The target was the 50S ribosomal protein L7ae-like protein from Eubacteriaceae, possibly a single domain of it.

Target sequence: MLKSFDANTIVVGTRQTVKMIKKDKVSRVYIAKDCDEPIQQRIANLCEEHGIEIEQVDTMEELGEAAGIERKTAAVAKLK

Starting nanobody (VHH) binder, numbered sequentially along the chain: QVQLVESGGGVVQAGGSLRLSCAASGSNFSLDRMAWYRQAPGNVRRLVAAIEVGDGATNYEDSVRGRFTISRDNAENTVSLQMNSLKPEDTAIYYCNVLYRDLEDPVELSSWGQGTQVTVSS

Predicted complex (target, then binder):
């Protein structure tokens, strides 16, 4: 079971994750195994390009819950 | 839900060119990335080229770099793939893919086109 994040240390969703990766503000990315493959591939390619470690989480539901939101999310980025 | 309409496939001689086009339509969505994938017979579908909506950054499969160009028209939510110097190994079904978010229920989604055949004869 993924433990809850401190809300002040993360951004939620693929759009915000990509934005913060490009700003060099991300230390780690969490991606849900059950999101669509093109979503996983987009995030994985960016993380490889920027040298960011990826951790996989079983479901978008679990990741959303850990991020403290009332919806599924494919990705969460831990900020530096 | 985003719907995709692809066009531009066909049969062409090696060394020739084709331009694929894909238009995204629907209500209450925001695009994040548009891409082309291809699938040759007996193989898995693989990324050919992608373009980020936000900053226009592009990504290409190594085998097409320098020959193919992905571009996007913001006004029409349309992505194109200009394919030059075509080779027989480029023969495949080409699929448009978009990553998007529903504005009413911000779920991160993807959608696929029906595919368009490209055949390059030697």
């Amino acid at each position: 079971m993924l433990k809850s994040f401190d809300a002040n240390t993360i951004v939620v969703g693929t759009r915000q994750t990509v934005k913060m990766i490009k700003k060099d503000k991300v230390s780690r990315v969490y991606i849900a195994k059950d999101c669509d493959e093109p979503i996983q591939q987009r995030i994985a390619n960016l993380c490889e390009e920027h040298g960011i470690e990826i951790e996989q989480v079983d479901t978008m539901e679990e990741l959303g819950e850990a991020a403290g939101i009332e919806r599924k999310t494919a990705a969460v980025a831990k900020l530096k | 839900q985003v719907q995709l309409v692809e066009s531009g496939g066909g049969v062409v001689q090696a060394g020739g060119s084709l331009r694929l086009s894909c238009a995204a339509s629907g209500s209450n969505f925001s695009l994040d990335r548009m891409a082309w994938y291809r699938q040759a017979p007996g193989n898995v579908r693989r990324l050919v080229a992608a373009i980020e909506v936000g900053d226009g950054a592009t990504n290409y499969e190594d085998s097409v770099r320098g020959r193919f160009t992905i571009s996007r028209d913001n006004a029409e939510n349309t992505v194109s793939l200009q394919m030059n110097s075509l080779k027989p190994e480029d023969t495949a079904i080409y699929y448009c893919n978009v990553l998007y978010r529903d504005l009413e229920d911000p779920v991160e989604l993807s959608s696929w086109g029906q595919g368009t055949q490209v055949t390059v004869s030697s």

All structures and binding outcomes described here were predicted by computation, and none came from an assay.

The first mutant was S110T, in CDR3. Binder S110 had rested against target D36 and hydrogen-bonded to it through its own backbone. The predicted effect on affinity was strongly detrimental, and the starting design remained the incumbent. The mutant could not be placed on the target with confidence. Threonine's extra methyl group may have crowded this spot or disturbed the backbone that met D36.

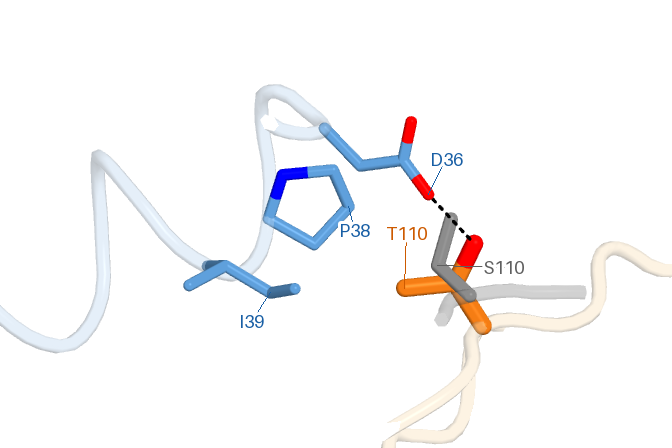
S110T near target D36, P38 and I39, with the old side chain gray, the new one orange and target residues blue. Each close-up shows one of several predicted models, with close polar atoms joined by dashes; the description keeps to bonds found in a majority of the models.

In A57D+P106G, binder A57 (CDR2) had only grazed target K22, while P106 (CDR3) had packed against target R71. With both swaps in place, the target was predicted to be engaged far better, and this mutant became the incumbent. D57 formed a salt bridge with K22, whereas G106 kept little contact with R71. The new charge pair was a plausible source of the gain, although glycine may also have relaxed the loop.

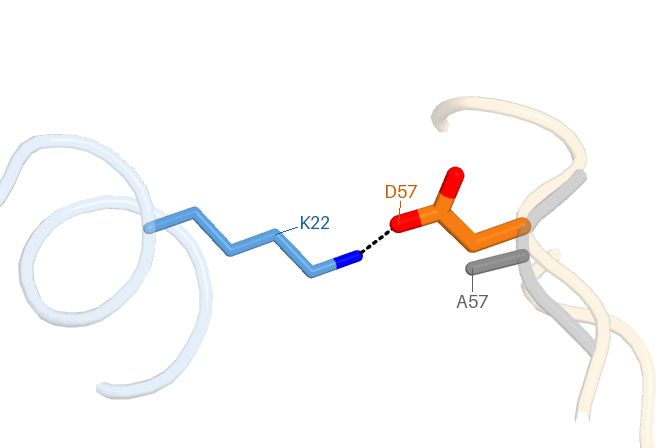
A57D beside target K22.

D105E lengthened a CDR3 side chain that had hardly reached target R71. The swap had an essentially neutral influence on predicted binding and was not kept. E105 remained just as marginal, although binder E108 gained packing against target A74. Either acid was probably too peripheral to matter.

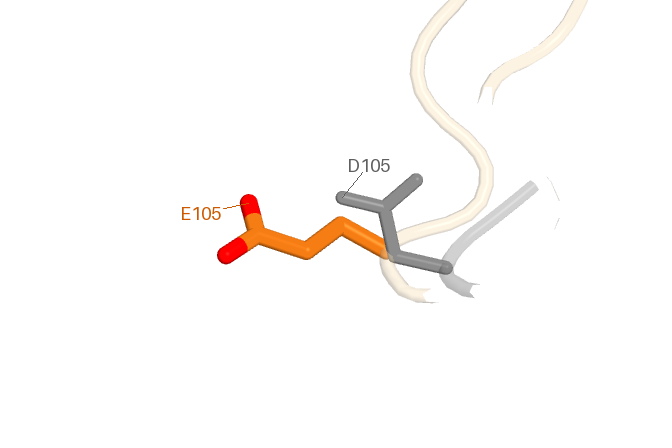
D105E, with no target residue near enough to be drawn.

S30D+D32T altered CDR1, where S30 had hydrogen-bonded to target R15 and D32 had formed a salt bridge with it. The expected effect on affinity was strongly detrimental, and the mutant was discarded. D30 made no lasting contact and T32 only brushed target R15 and R42, while binder S110 picked up packing on target P38. The acid at position 30 apparently could not replace the interactions lost with R15.

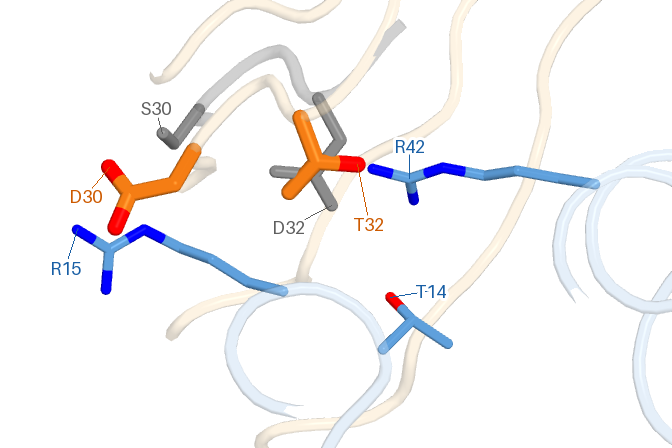
S30D+D32T with target T14, R15 and R42.

R101Y replaced a CDR3 arginine whose positive charge had lain close to that of target R15. The mutant was predicted to engage the target worse than the incumbent and was dropped. Yet Y101 packed on R15 and hydrogen-bonded to target T14 and to the backbone of both residues. Binder L31 also gained a backbone hydrogen bond to R15, and binder D32 gained packing on R15 and a salt bridge to target R42. These contacts did not explain the decline.

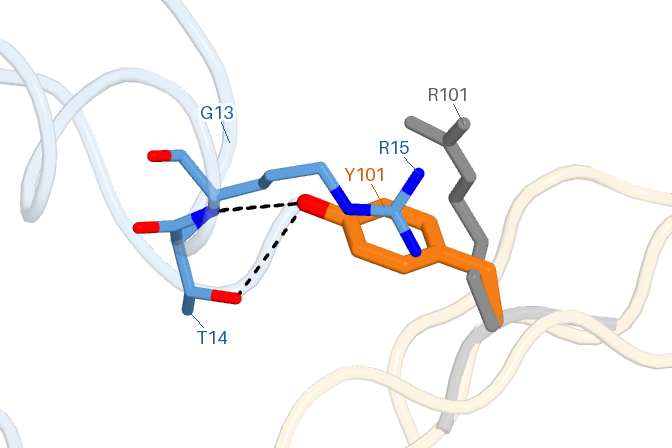
R101Y alongside target G13, T14 and R15.

R33E+R101D reversed the charges of binder R33 (CDR1), which had packed on target R42, and R101, the neighbor of target R15. The pair strongly disfavored predicted binding and was not retained. No reliable complex emerged, although acids facing arginines might have seemed complementary. One or both binder arginines may have supported the conformation of their own acid-rich loops.

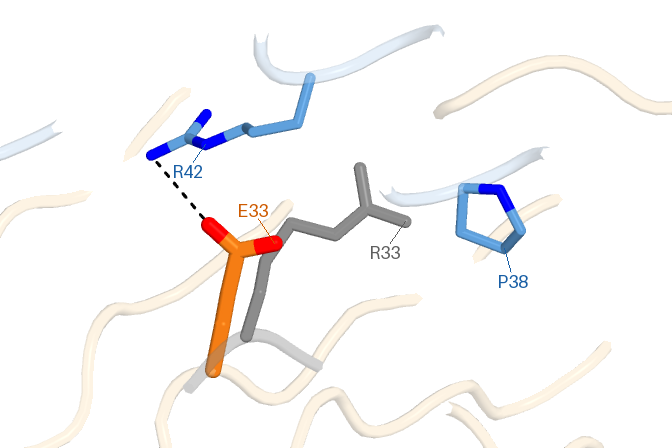
R33E near target P38 and R42.

S30I+R101E changed the serine that had hydrogen-bonded to target R15 and the arginine that had sat near it. The computed effect on affinity was strongly detrimental, so the incumbent stood. Both new side chains made only glancing contact with R15, though binder D32 gained packing on it and a salt bridge to target R42. Losing the serine hydroxyl may have contributed, but every replacement of R101, alone or paired, had also fared worse.

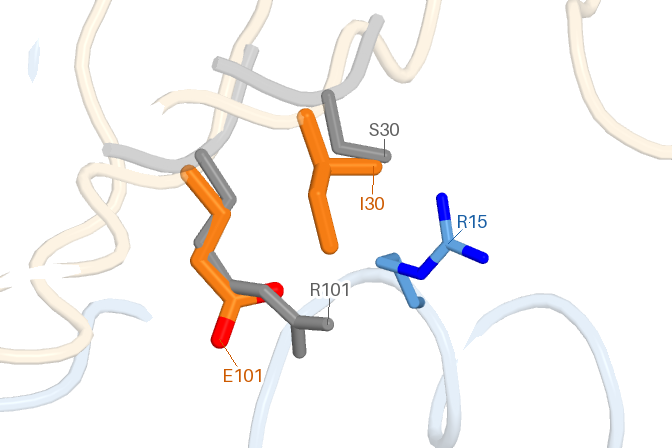
S30I+R101E around target R15.

G106Y+E108D lay in CDR3. G106 had scarcely met target R71, while E108 had packed on target G13 and T14 and hydrogen-bonded to T14 and to the backbone of T14 and A74. With these swaps, the target was predicted to be engaged better, and the mutant became the incumbent. Y106 packed on R71. D108 kept the packing and hydrogen bonds at T14 but gave up G13 and A74, and the hydrogen bond from binder framework Y37 to target Q41 disappeared. A ring lying against arginine or a shorter, less flexible acid could each have helped.

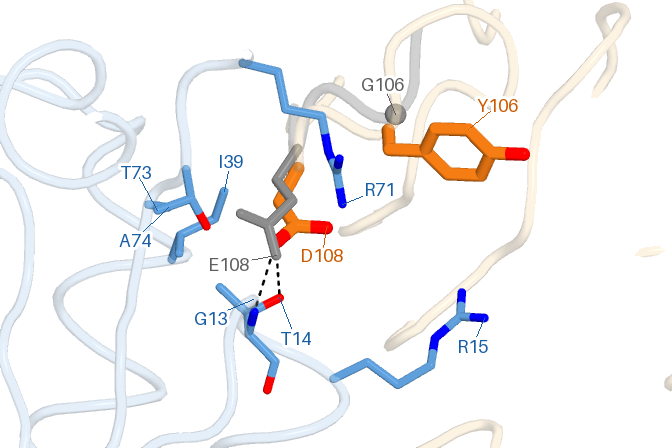
G106Y+E108D with target residues including G13, T14, R71 and A74.

D32Y+E52Y put tyrosines in place of binder D32 (CDR1) and E52 (CDR2), which had formed salt bridges with target R15 and R42, respectively. The swaps strongly disfavored binding in the prediction and were discarded. The model found no dependable binding arrangement. Bulky, neutral rings were probably poor substitutes for carboxylates facing these helical arginines.

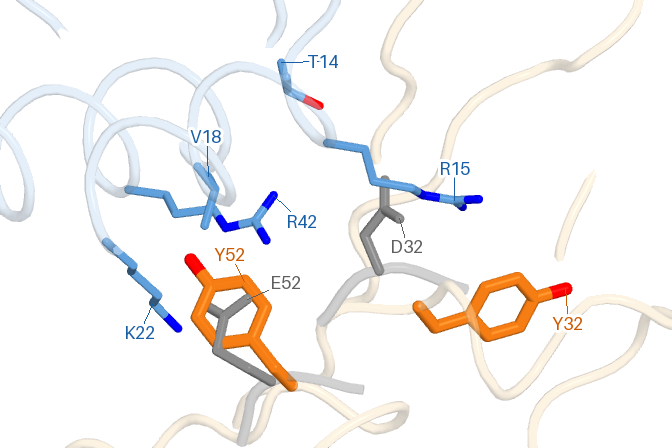
D32Y+E52Y laid onto the earlier design's pose, near target R15, V18 and R42.

In S30D+D108L, binder S30 had hydrogen-bonded to target R15 through both side chain and backbone, and D108 had packed on and hydrogen-bonded to target T14. The predicted effect on affinity was strongly detrimental, and neither swap was kept. The mutant's position on the target was uncertain. Leucine has no side-chain group to accept hydrogen bonds from T14, but S30D had already appeared in a poor mutant, so either swap could have been responsible.

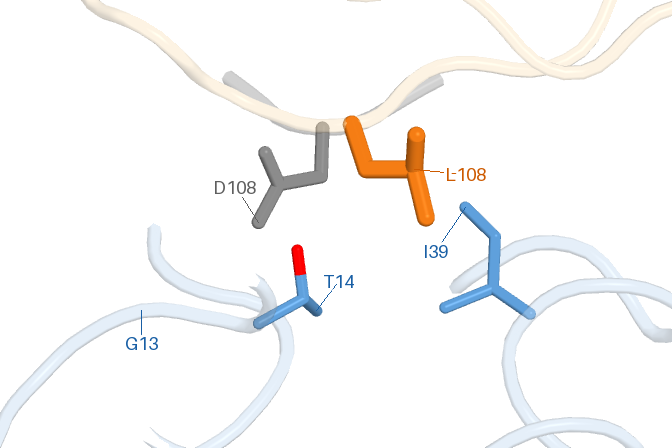
D108L near target G13, T14 and I39.

D57Y replaced the CDR2 aspartate that had paired with target K22. With this swap, the modelled engagement of the target was far worse, and the incumbent was retained. Y57 barely reached K22, much like the original alanine. This single swap suggested that the negative charge at position 57 mattered and that bulk could not stand in for it.

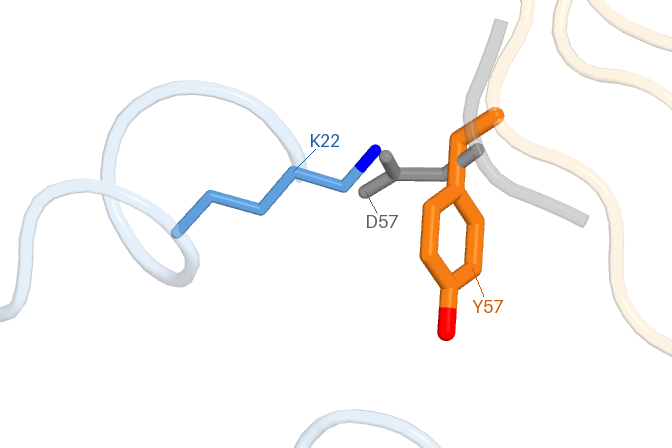
D57Y beside target K22.

D32E+R33K preserved both charges in CDR1, where D32 had formed a salt bridge with target R15 and R33 had lain against target R42. The pair strongly disfavored predicted binding and was dropped. No trustworthy pose was obtained. Charge alone was evidently insufficient, and side-chain length or shape probably mattered at one or both positions.

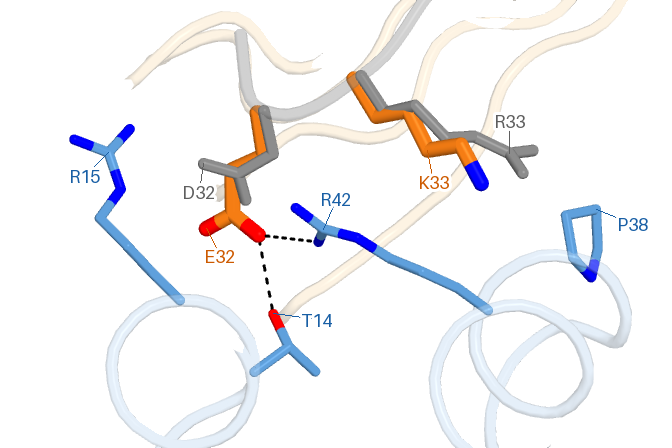
D32E+R33K with target T14, R15, P38 and R42.

L109K changed a CDR3 leucine that had only skirted target D36 and I39. The expected effect on affinity was beneficial, and the mutant became the incumbent. K109 touched the same residues just as lightly, but binder V107 gained packing on target M60. The benefit may have been indirect, arising from a small loop adjustment or longer-range attraction to D36, since no salt bridge appeared.

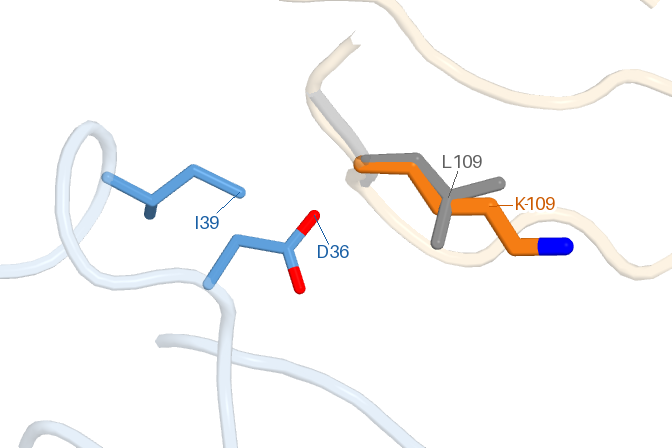
L109K near target D36 and I39.

In E52R+V107Y, binder E52 had formed a salt bridge with target R42, and V107 (CDR3) had packed on target M60 and K72. The mutant was predicted to engage the target far worse than the incumbent and was set aside. Its binding pose could not be established. R52 would have opposed the charge of R42, and Y107 may have been too large for the space that valine occupied.

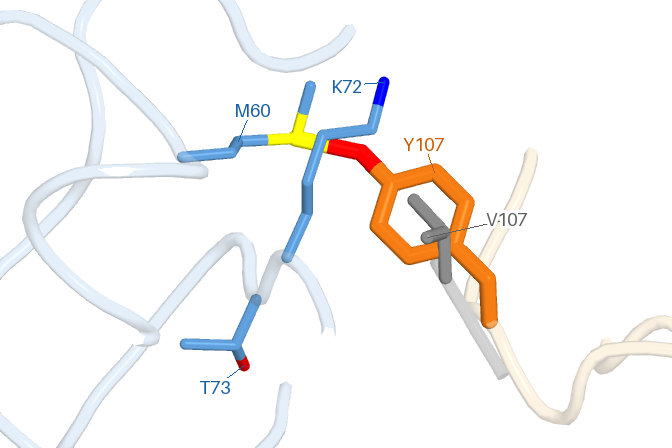
V107Y with target M60, K72 and T73.

R33Q+Y106G exchanged binder residues that had packed on target R42 and R71, respectively. Together they had a roughly neutral influence on predicted binding, and the incumbent stayed. Q33 still packed on R42, while G106 largely let go of R71 and binder V107 lost its packing on target M60. Unless the swaps offset each other, neither the charge at 33 nor the ring at 106 was essential.

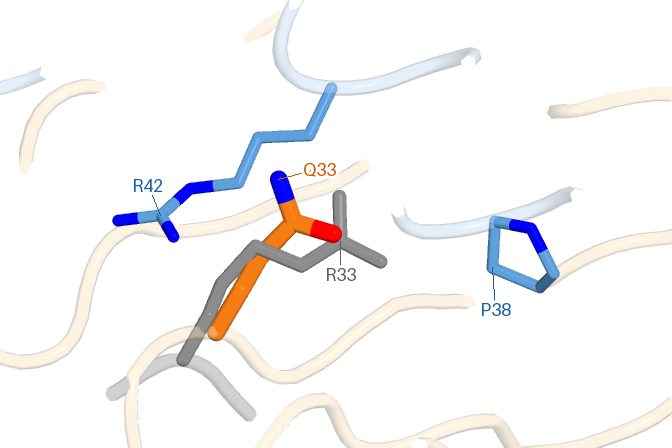
R33Q near target P38 and R42.

Y106R+D108Y replaced the CDR3 ring that had rested on target R71 and the aspartate that had hydrogen-bonded to target T14. The computed effect on affinity was strongly detrimental, and the mutant was discarded. It yielded no credible complex. R106 may have been repelled by R71, and tyrosine at 108, like leucine before it, lacked the carboxylate that appeared to suit T14.

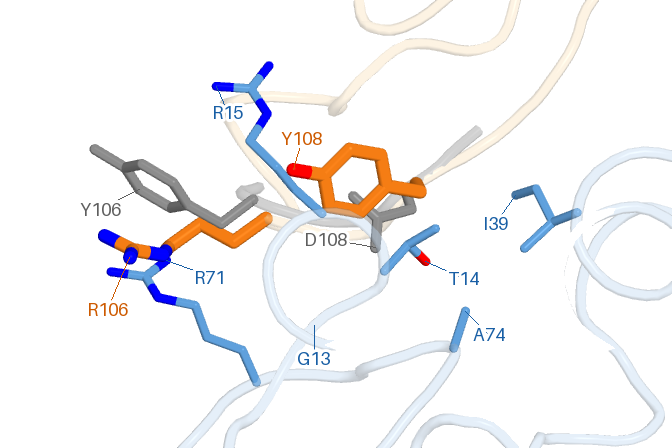
Y106R+D108Y with target residues including T14, R15 and R71.

In L99R+K109V, binder L99 (CDR3) had packed on target P38, I39 and R42, while K109 had lain at the fringe of target D36 and I39. With both swaps, predicted engagement was far worse than with the incumbent, which was kept. The mutant had no well-defined pose. Arginine at 99 would have pushed a positive charge into a largely nonpolar patch beside R42, and the earlier benefit of K109 was presumably lost too.

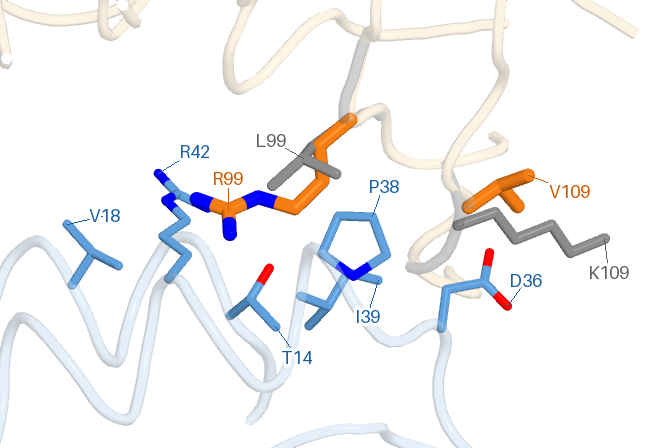
L99R+K109V laid onto the earlier design's pose, near target D36, P38, I39 and R42.

G54D+L99I changed a CDR2 glycine that had made no persistent target contact and the leucine that had packed on target P38, I39 and R42. The pair favored predicted binding, and the mutant became the incumbent. D54 formed a salt bridge with target R15, I99 preserved the leucine's packing, and binder D32 gained a salt bridge to R42. Binder S30 lost its backbone hydrogen bond to R15, and binder S110 lost a hydrogen bond to target D36. The added charge pairs offered a likely explanation, though a better fit of isoleucine could not be excluded.

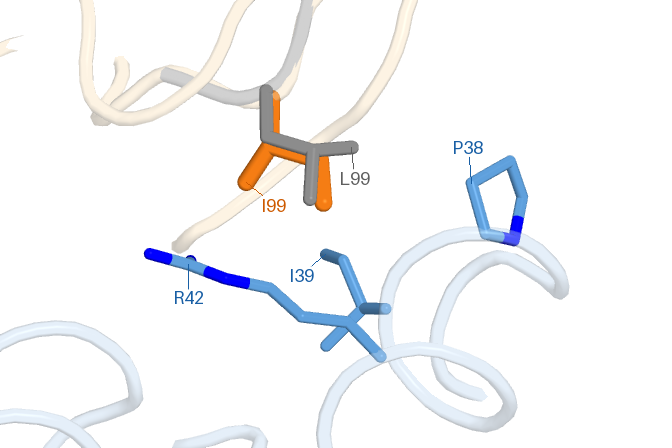
L99I against target P38, I39 and R42.

D55Q removed the charge from a CDR2 residue that had formed a salt bridge with target K22. Essentially no effect on affinity was predicted, and the swap was not adopted. Q55 made no stable contact with the target. The bridge from position 55 thus seemed dispensable, perhaps because binder D57 was still available to pair with K22.

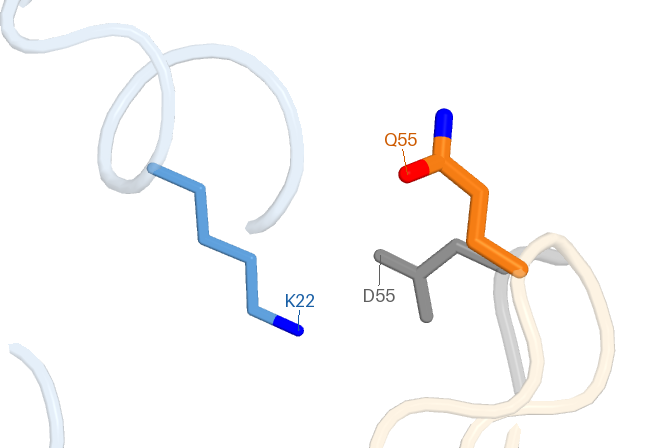
D55Q beside target K22.

The best design overall carried G54D+A57D+L99I+P106Y+E108D+L109K relative to the start. It was predicted to bind far better than the starting nanobody, and its interface was modelled with confidence.

Final sequence: QVQLVESGGGVVQAGGSLRLSCAASGSNFSLDRMAWYRQAPGNVRRLVAAIEVDDGDTNYEDSVRGRFTISRDNAENTVSLQMNSLKPEDTAIYYCNVIYRDLEDYVDKSSWGQGTQVTVSS

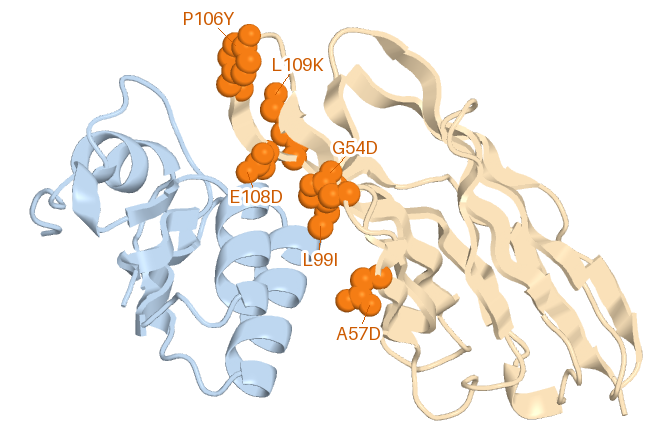
The whole final complex, with the target pale blue, the binder pale orange and side chains that differ from the start shown as orange spheres.

Overall, the predictions favored a binder that met the target's helical R15, K22 and R42 with well-placed acids. These were binder D32 and D54 for R15, D32 and E52 for R42, and D57 for K22, with D55 less important. The predictions also favored a branched aliphatic residue at binder position 99 against target P38 and I39, flanked by binder N97 and W112 on P38, and a carboxylate at 108 for target T14. Serine suited binder position 30, beside target R15, and position 110, beside target D36. Lysine was preferred at binder 109 despite little direct contact, while 105 accepted either acid and 106 appeared to tolerate proline, glycine or tyrosine.

The single swaps that the predictions argued against were S110T, D57Y and R101Y. Paired swaps, which left individual blame uncertain, also cautioned against replacing binder S30, D32 or E52, removing the acid at 108, placing glutamate or lysine at 33, enlarging V107, or introducing arginine at 52, 99 or 106, next to target arginines. Added negative charge did not always help, since every mutant with an acid at binder 30, 33 or 101 was predicted to bind far worse. Acids were favored where they actually reached a basic partner or the hydrogen-bond donors of target T14.